# Designing a minibinder for GTP cyclohydrolase 1

The target is bacterial GTP cyclohydrolase 1.

Target sequence: MDLKDAYAAIIEGVGEDLNRPGLQDTPKRAAKAFEYLCHGYEQDLDTVVNGALFPSNSDEMVIVKDIELYSLCEHHLLPFIGKAHVAYIPTGHVLGLSKIARIVDMYARRLQIQENLTQQIAQTVLDVTGASGVGVIIEAKHMCMMMRGVEKQNSVMKSSAMLGSFRNNESTRLEFLSLVK

Starting binder: GDDDEAERDKVLMTIYDYSMIMIQIMIAALKKDKSNPDNKKRIKELKKYYKYFEKQLQRYEKKHQ

Predicted structure:
């Protein structure tokens, strides 16, 4: 069963008429949107990185902040939208800066839990770069929270993952937090 | 650049379109379940979000004309 047929079945299952003008194209639109938002499952880490790992003697923190992310909550299949801040301390190699954002996108465009997304990004950056530490912070608004009541429309969920030196060294962690602000 | 902004806008438009579809499905399901008196309040709230997403989608469509 393809996704178009699945969405048609869902719409009929809730008692709607697929033949009414507002719904005729809805199964196709829903399927296309869902596939687009879940594109991360089709991506491969090695292809995303594409050899953009360069020798470097630098041991200074590298940070990419305000990386926009768009994801789907696995509990409700509703979107969450936010920003990721990613930092690492290199130990012989640096990753091309566009690749950090692409790693975020690859994991975000899936069915996700924000806390797991945060950890997956951190662990992957650590593994790919061999960094002495990685820090990741995600701030996001979840559509299910927005849609539960008007008084909660602006709630922001924050999550973090601190690996290696970011976990074990307070001055490194504080430097990261200062650069994110 | 302009290409980054266009790509970002495409993802946002997809999110808004998807959210509107999900809202239509949720409203239909709530209408089918007439046993819960809270459903009328819930439908009213969902319609507010639908209009918000619809306005945002129209805004981005005009931007890319």
């Amino acid at each position: 069963m393809d996704l178009k047929d699945a969405y048609a079945a869902i719409i009929e299952g809730v008692g709607e008429d697929l033949n009414r003008p507002g719904l005729q194209d809805t199964p196709k639109r829903a399927a296309k949107a869902f596939e687009y938002l879940c594109h991360g499952y089709e991506q491969d880490l090695d292809t995303v990185v594409n050899g953009a790992l360069f020798p470097s003697n630098s041991d200074e923190m590298v940070i990419v902040k305000d990386i926009e992310l768009y994801s789907l909550c696995e509990h409700h299949l509703l979107p969450f939208i936010g920003k990721a801040h990613v930092a690492y301390i290199p130990t012989g190699h640096v990753l091309g800066l566009s690749k950090i954002a692409r790693i975020v996108d690859m994991y975000a465009r899936r069915l996700q839990i924000q806390e797991n997304l945060t950890q997956q990004i951190a662990q992957t950056v650590l593994d790919v770069t061999g960094a002495s530490g990685v820090g990741v912070i995600i701030e996001a608004k979840h559509m299910c929270m927005m849609m539960r009541g008007v008084e909660k429309q602006n709630s922001v969920m924050k999550s973090s993952a601190m690996l290696g030196s970011f976990r074990n060294n307070e001055s490194t962690r504080l430097e990261f937090l200062s650069l994110v602000k | 650049g302009d290409d980054d902004e266009a790509e970002r806008d495409k993802v946002l438009m997809t999110i808004y379109d998807y959210s509107m579809i999900m809202i239509q499905i949720m409203i239909a399901a709530l209408k089918k379940d007439k046993s819960n008196p809270d459903n009328k309040k819930r439908i009213k709230e969902l319609k507010k979000y639908y209009k918000y997403f619809e306005k945002q989608l129209q805004r981005y469509e005009k931007k890319h004309q």

All structures and changes in binding described here come from prediction, not measurement.

## Asp17Asn

What does Asp17Asn do to the starting binder?

The modelled interface deteriorates. Asp17, in the binder's first helix, forms a salt bridge with target Arg29, whereas Asn17 makes no lasting contact. The two are similar in size, so the lost charge is the likely cause.

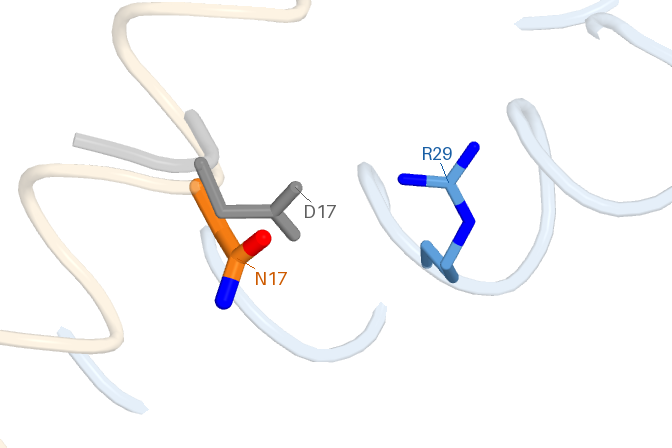
Asp17Asn beside target Arg29, with the old side chain gray, the new one orange and the target blue. Only one of the repeated predictions is pictured each time, with dashes for its possible hydrogen bonds; a bond that most other predictions lack is treated as absent in the text.

## Asp17Trp, Ala28Tyr and Phe53Ile

How does a mutant with Asp17Trp, Ala28Tyr and Phe53Ile fare?

The modelled interface deteriorates sharply, and the binder cannot be placed reliably. The edits remove the acid facing target Arg29, add bulk by target Val14 and Glu16, and replace a second-helix ring that rests on target Met143 and Met147. Any could contribute.

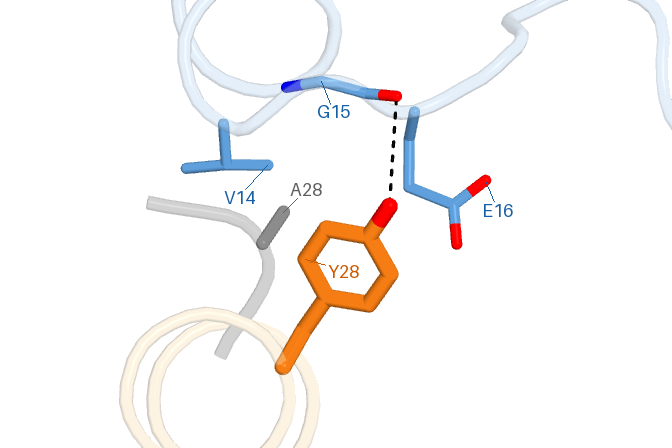
Ala28Tyr with target Val14, Gly15 and Glu16.

## Thr14Val and Ser19Leu

What follows from pairing Thr14Val with Ser19Leu?

The modelled interface improves, making this mutant the current lead. Binder Val14 keeps target Ala33 and Tyr36 but loses Leu37. Ser19 only grazes target Pro79, Met143 and Met147, while Leu19 settles against the first two. Nonpolar side chains plausibly suit these greasy surfaces, though neither edit is tested alone.

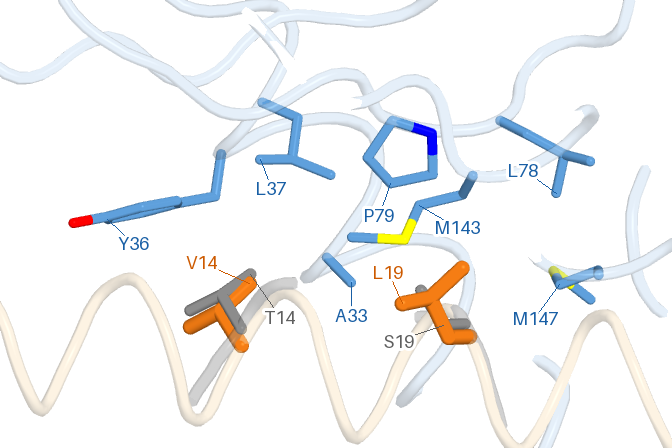
Thr14Val and Ser19Leu among target Ala33, Tyr36, Leu37, Pro79 and Met143.

## Leu19Trp and Ala29Tyr

What happens with the aromatic edits Leu19Trp and Ala29Tyr?

The modelled interface deteriorates. Binder Trp19 reaches further, to target Ile81 and Met146, but Tyr29 only skims target Val14, where alanine sits snugly. The binder shifts, and its Tyr18 loses a hydrogen bond to the backbone of target Leu77. The added bulk may be unseating the helix.

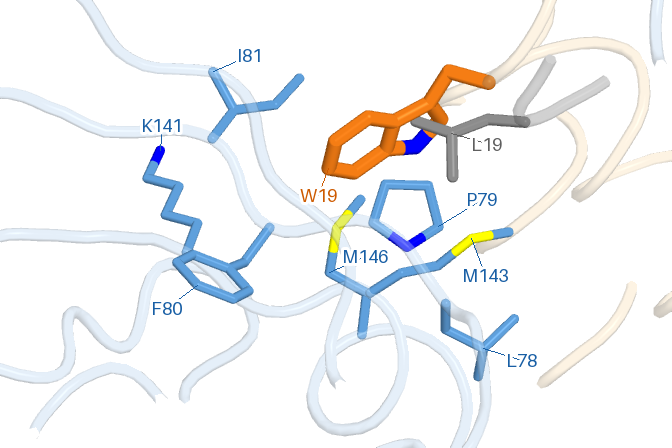
Leu19Trp near target Pro79, Ile81, Met143 and Met146.

## Ala28Met

How does Ala28Met affect the current lead?

The modelled interface deteriorates. Binder Met28 retains target Val14 and Glu16 and adds Leu23, but binder Tyr18 loses touch with target Leu37. A longer side chain here may disturb packing further along the helix.

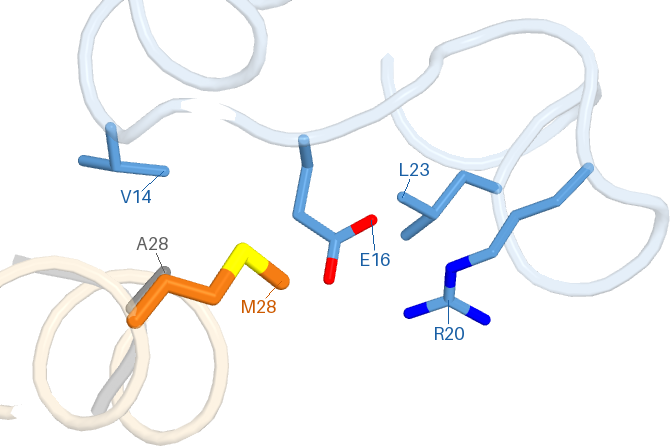
Ala28Met with target Val14, Glu16, Arg20 and Leu23.

## Leu12Phe, Asp17Tyr and Leu19Ala

What comes of combining Leu12Phe, Asp17Tyr and Leu19Ala?

Together, they make the modelled interface deteriorate. Binder Phe12 meets target Tyr70 as leucine does, Tyr17 lies against target Arg29 without a salt bridge, and Ala19 loses target Pro79. These losses seem to outweigh new salt bridges from binder Asp4 and Glu7 to target Arg102 and Arg109.

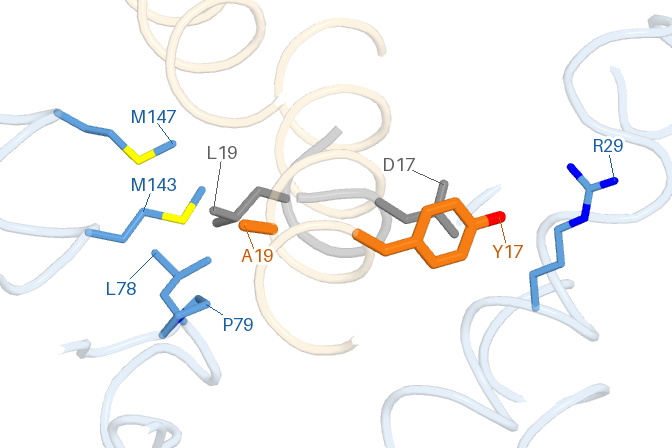
Leu19Ala and Asp17Tyr with target Arg29, Pro79 and Met143.

## Ile21Met and Ala28Asp

What is the effect of Ile21Met with Ala28Asp?

The modelled interface deteriorates severely, leaving no trustworthy pose. Binder Ile21 fits against target Thr26, Arg29 and Ala30, perhaps better than flexible methionine can. Asp28 would put an acid near target Glu16, where repulsion is plausible. Their effects cannot be separated.

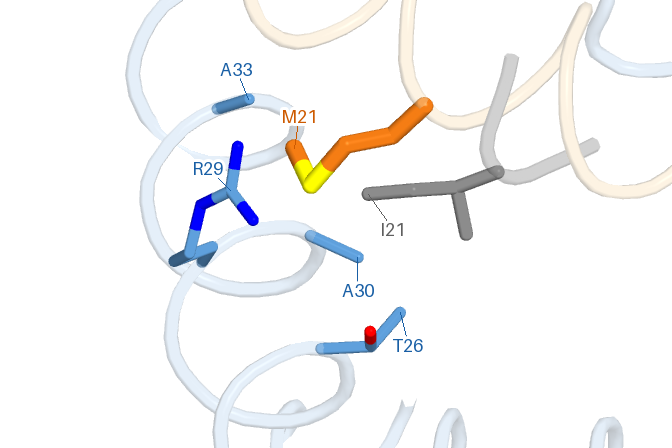
Ile21Met beside target Thr26, Arg29, Ala30 and Ala33.

## Tyr49Trp

What does Tyr49Trp do in the binder's second helix?

The modelled interface improves, and this mutant becomes the current lead. Tyr49 lies on target Met146 and Met147 and hydrogen-bonds to the Met146 backbone. Trp49 gives up that bond here but covers both methionines and touches target Gln153. Its broader ring probably buries this surface better.

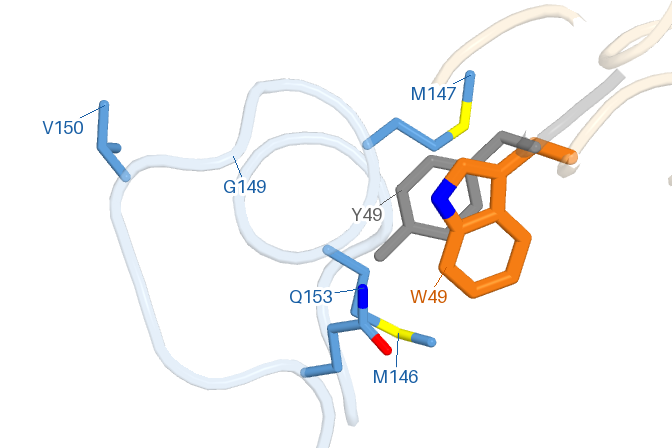
Tyr49Trp with target Met146, Met147 and Gln153.

## Ile15Leu and Ala29Gly

How do Ile15Leu and Ala29Gly play out?

The modelled interface deteriorates. Binder Leu15 meets the same target residues as isoleucine: Leu37, Tyr70, Pro79 and Ile81. Gly29 hardly reaches target Val14, and binder Lys32 also slips off that valine. Glycine may loosen the helix, though leucine's shape could matter too.

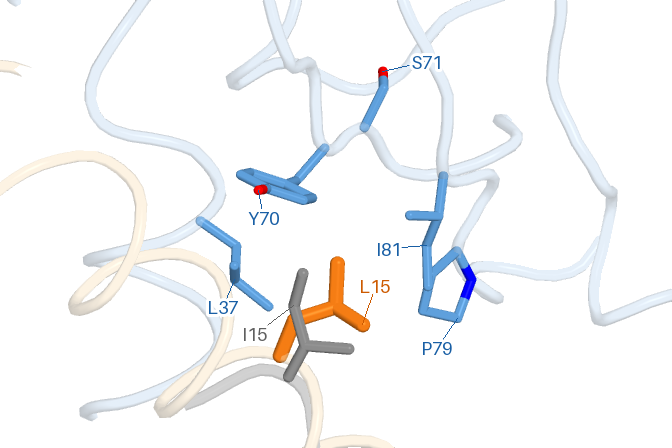
Ile15Leu among target Leu37, Tyr70, Pro79 and Ile81.

## Val11Gly and Tyr18Asn

Where do Val11Gly and Tyr18Asn take the design?

The modelled interface deteriorates drastically, with no dependable placement. Binder Val11 nestles against target Tyr36 and Tyr70. Tyr18 spans target Ala33, Phe34, Leu37 and Pro79 and hydrogen-bonds to the Leu77 backbone. Shrinking both probably strips away too much nonpolar contact.

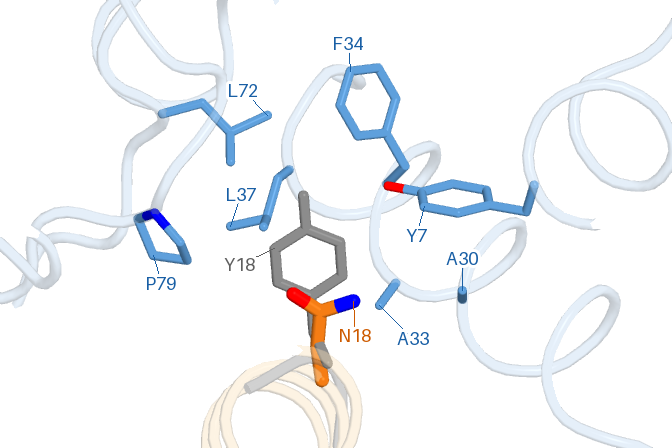
Tyr18Asn amid target Ala33, Phe34, Leu37 and Pro79.

## Asp2Ser

What results from Asp2Ser?

The modelled interface is essentially unchanged, so the current lead stands. At this tip of the binder, neither side chain makes steady contact with the target.

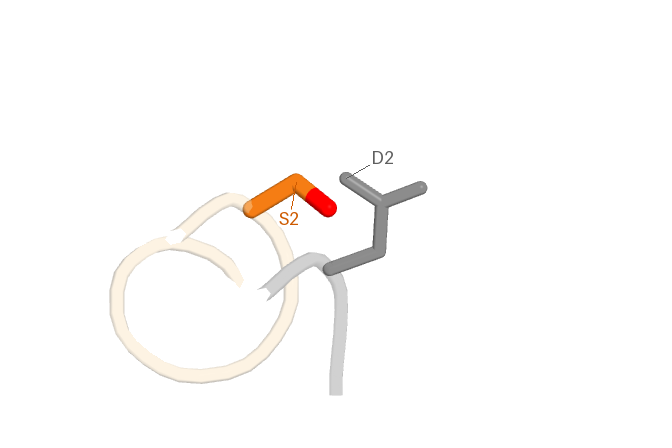
Asp2Ser, with no target residue near enough to draw.

## Glu7Arg and Leu19Pro

How does the binder respond to Glu7Arg and Leu19Pro?

The modelled interface deteriorates greatly, and no credible pose emerges. Binder Glu7 hydrogen-bonds to target Tyr36, and arginine reverses its charge. Proline replaces the leucine on target Pro79 and Met143 and, lacking a backbone NH, may kink the helix. Either could be responsible.

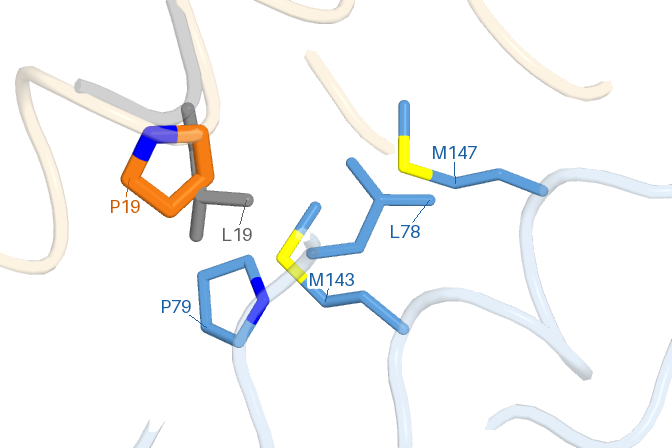
Leu19Pro near target Leu78, Pro79, Met143 and Met147.

## Lys32Ile

What happens with Lys32Ile?

The modelled interface deteriorates. Both binder side chains touch target Val14, but only Lys32 hydrogen-bonds to the backbone of target Gly13. Isoleucine has no side-chain donor, which likely explains the decline.

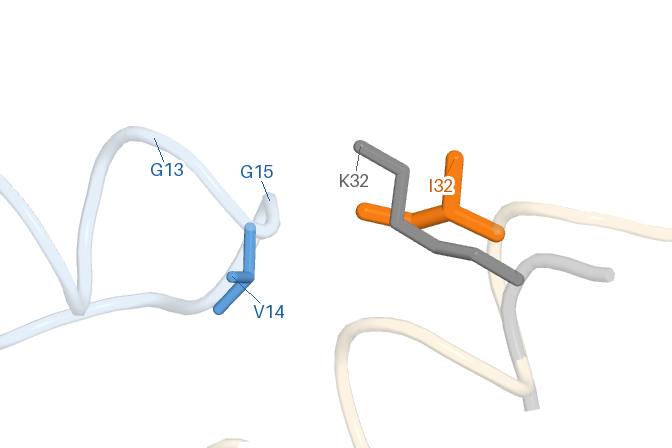
Lys32Ile beside target Gly13, Val14 and Gly15.

## Arg8Lys, Lys10Ser and Ala28Lys

What do Arg8Lys, Lys10Ser and Ala28Lys produce together?

The modelled interface deteriorates steeply. Binder Lys8 preserves the salt bridge to target Glu68, Ser10 drops a faint contact with target Tyr36, and Lys28 still meets target Val14 and Glu16. Elsewhere, binder Val14, Ala29 and Trp49 lose target Leu37, Val14 and Met147, respectively. Bulk at position 28 may again contribute, but the contacts do not fully explain so large a fall.

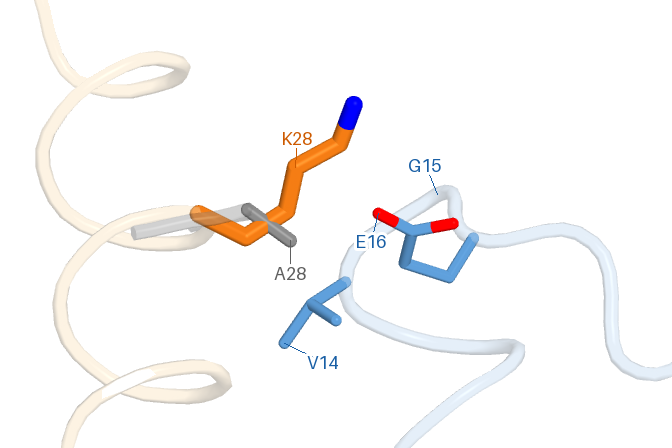
Ala28Lys with target Val14, Gly15 and Glu16.

## Val11Thr, Asp17Glu and Glu45His

How does a mutant with Val11Thr, Asp17Glu and Glu45His compare?

The modelled interface improves, and all three edits join the current lead. Binder Thr11 keeps valine's packing on target Tyr36 and Tyr70 while hydrogen-bonding to Tyr36. The longer Glu17 retains the salt bridge to target Arg29 and also lies against it. Where Glu45 has no steady partner, His45 touches target Met147 and Gly149 and hydrogen-bonds to the Met146 backbone, as binder Trp49 now does too. No single edit can claim the gain.

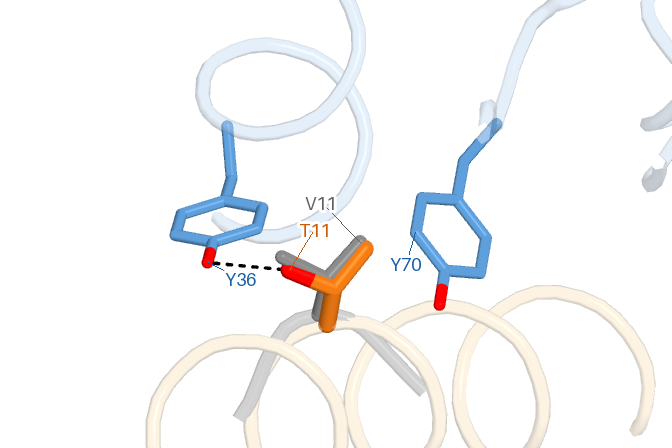
Val11Thr with target Tyr36 and Tyr70.

## What this target wants

The best design carries Val11Thr, Thr14Val, Asp17Glu, Ser19Leu, Glu45His and Tyr49Trp. Its confidently modelled interface improves greatly on the start.

Final binder: GDDDEAERDKTLMVIYEYLMIMIQIMIAALKKDKSNPDNKKRIKHLKKWYKYFEKQLQRYEKKHQ

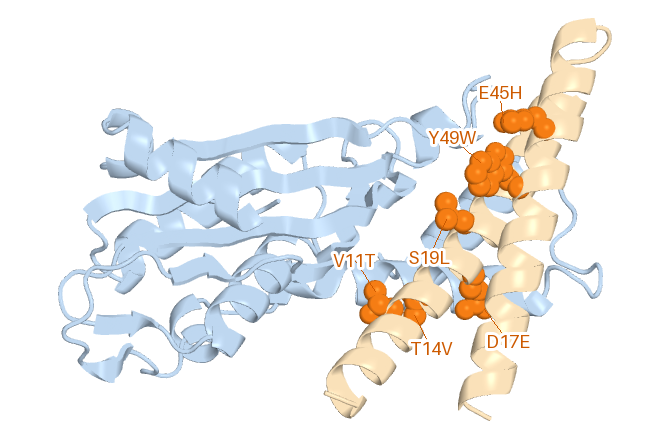
The final complex, with the target pale blue, the binder pale orange and side chains that differ from the start as orange spheres.

The predictions favor a largely nonpolar face on the binder's first helix, with Val14, Ile15, Tyr18, Leu19 and Ile21 at its center, though these positions are only tested in combinations. On the second helix they favor a broad aromatic at 49, over target Met146 and Met147.

Around this core, they favor an acid at binder position 17 for target Arg29 and a hydrogen-bond donor at 32 for target Gly13. Binder Thr11 and His45 appear to add useful hydrogen bonds, while Arg8 pairs with target Glu68.

Alanine seems best kept at binder positions 28 and 29, facing target Val14, since every mutant replacing either is predicted to fare worse. The predictions also caution against shrinking Tyr18, putting glycine or proline in the binding helix, and assuming that a side chain fits better because it touches more.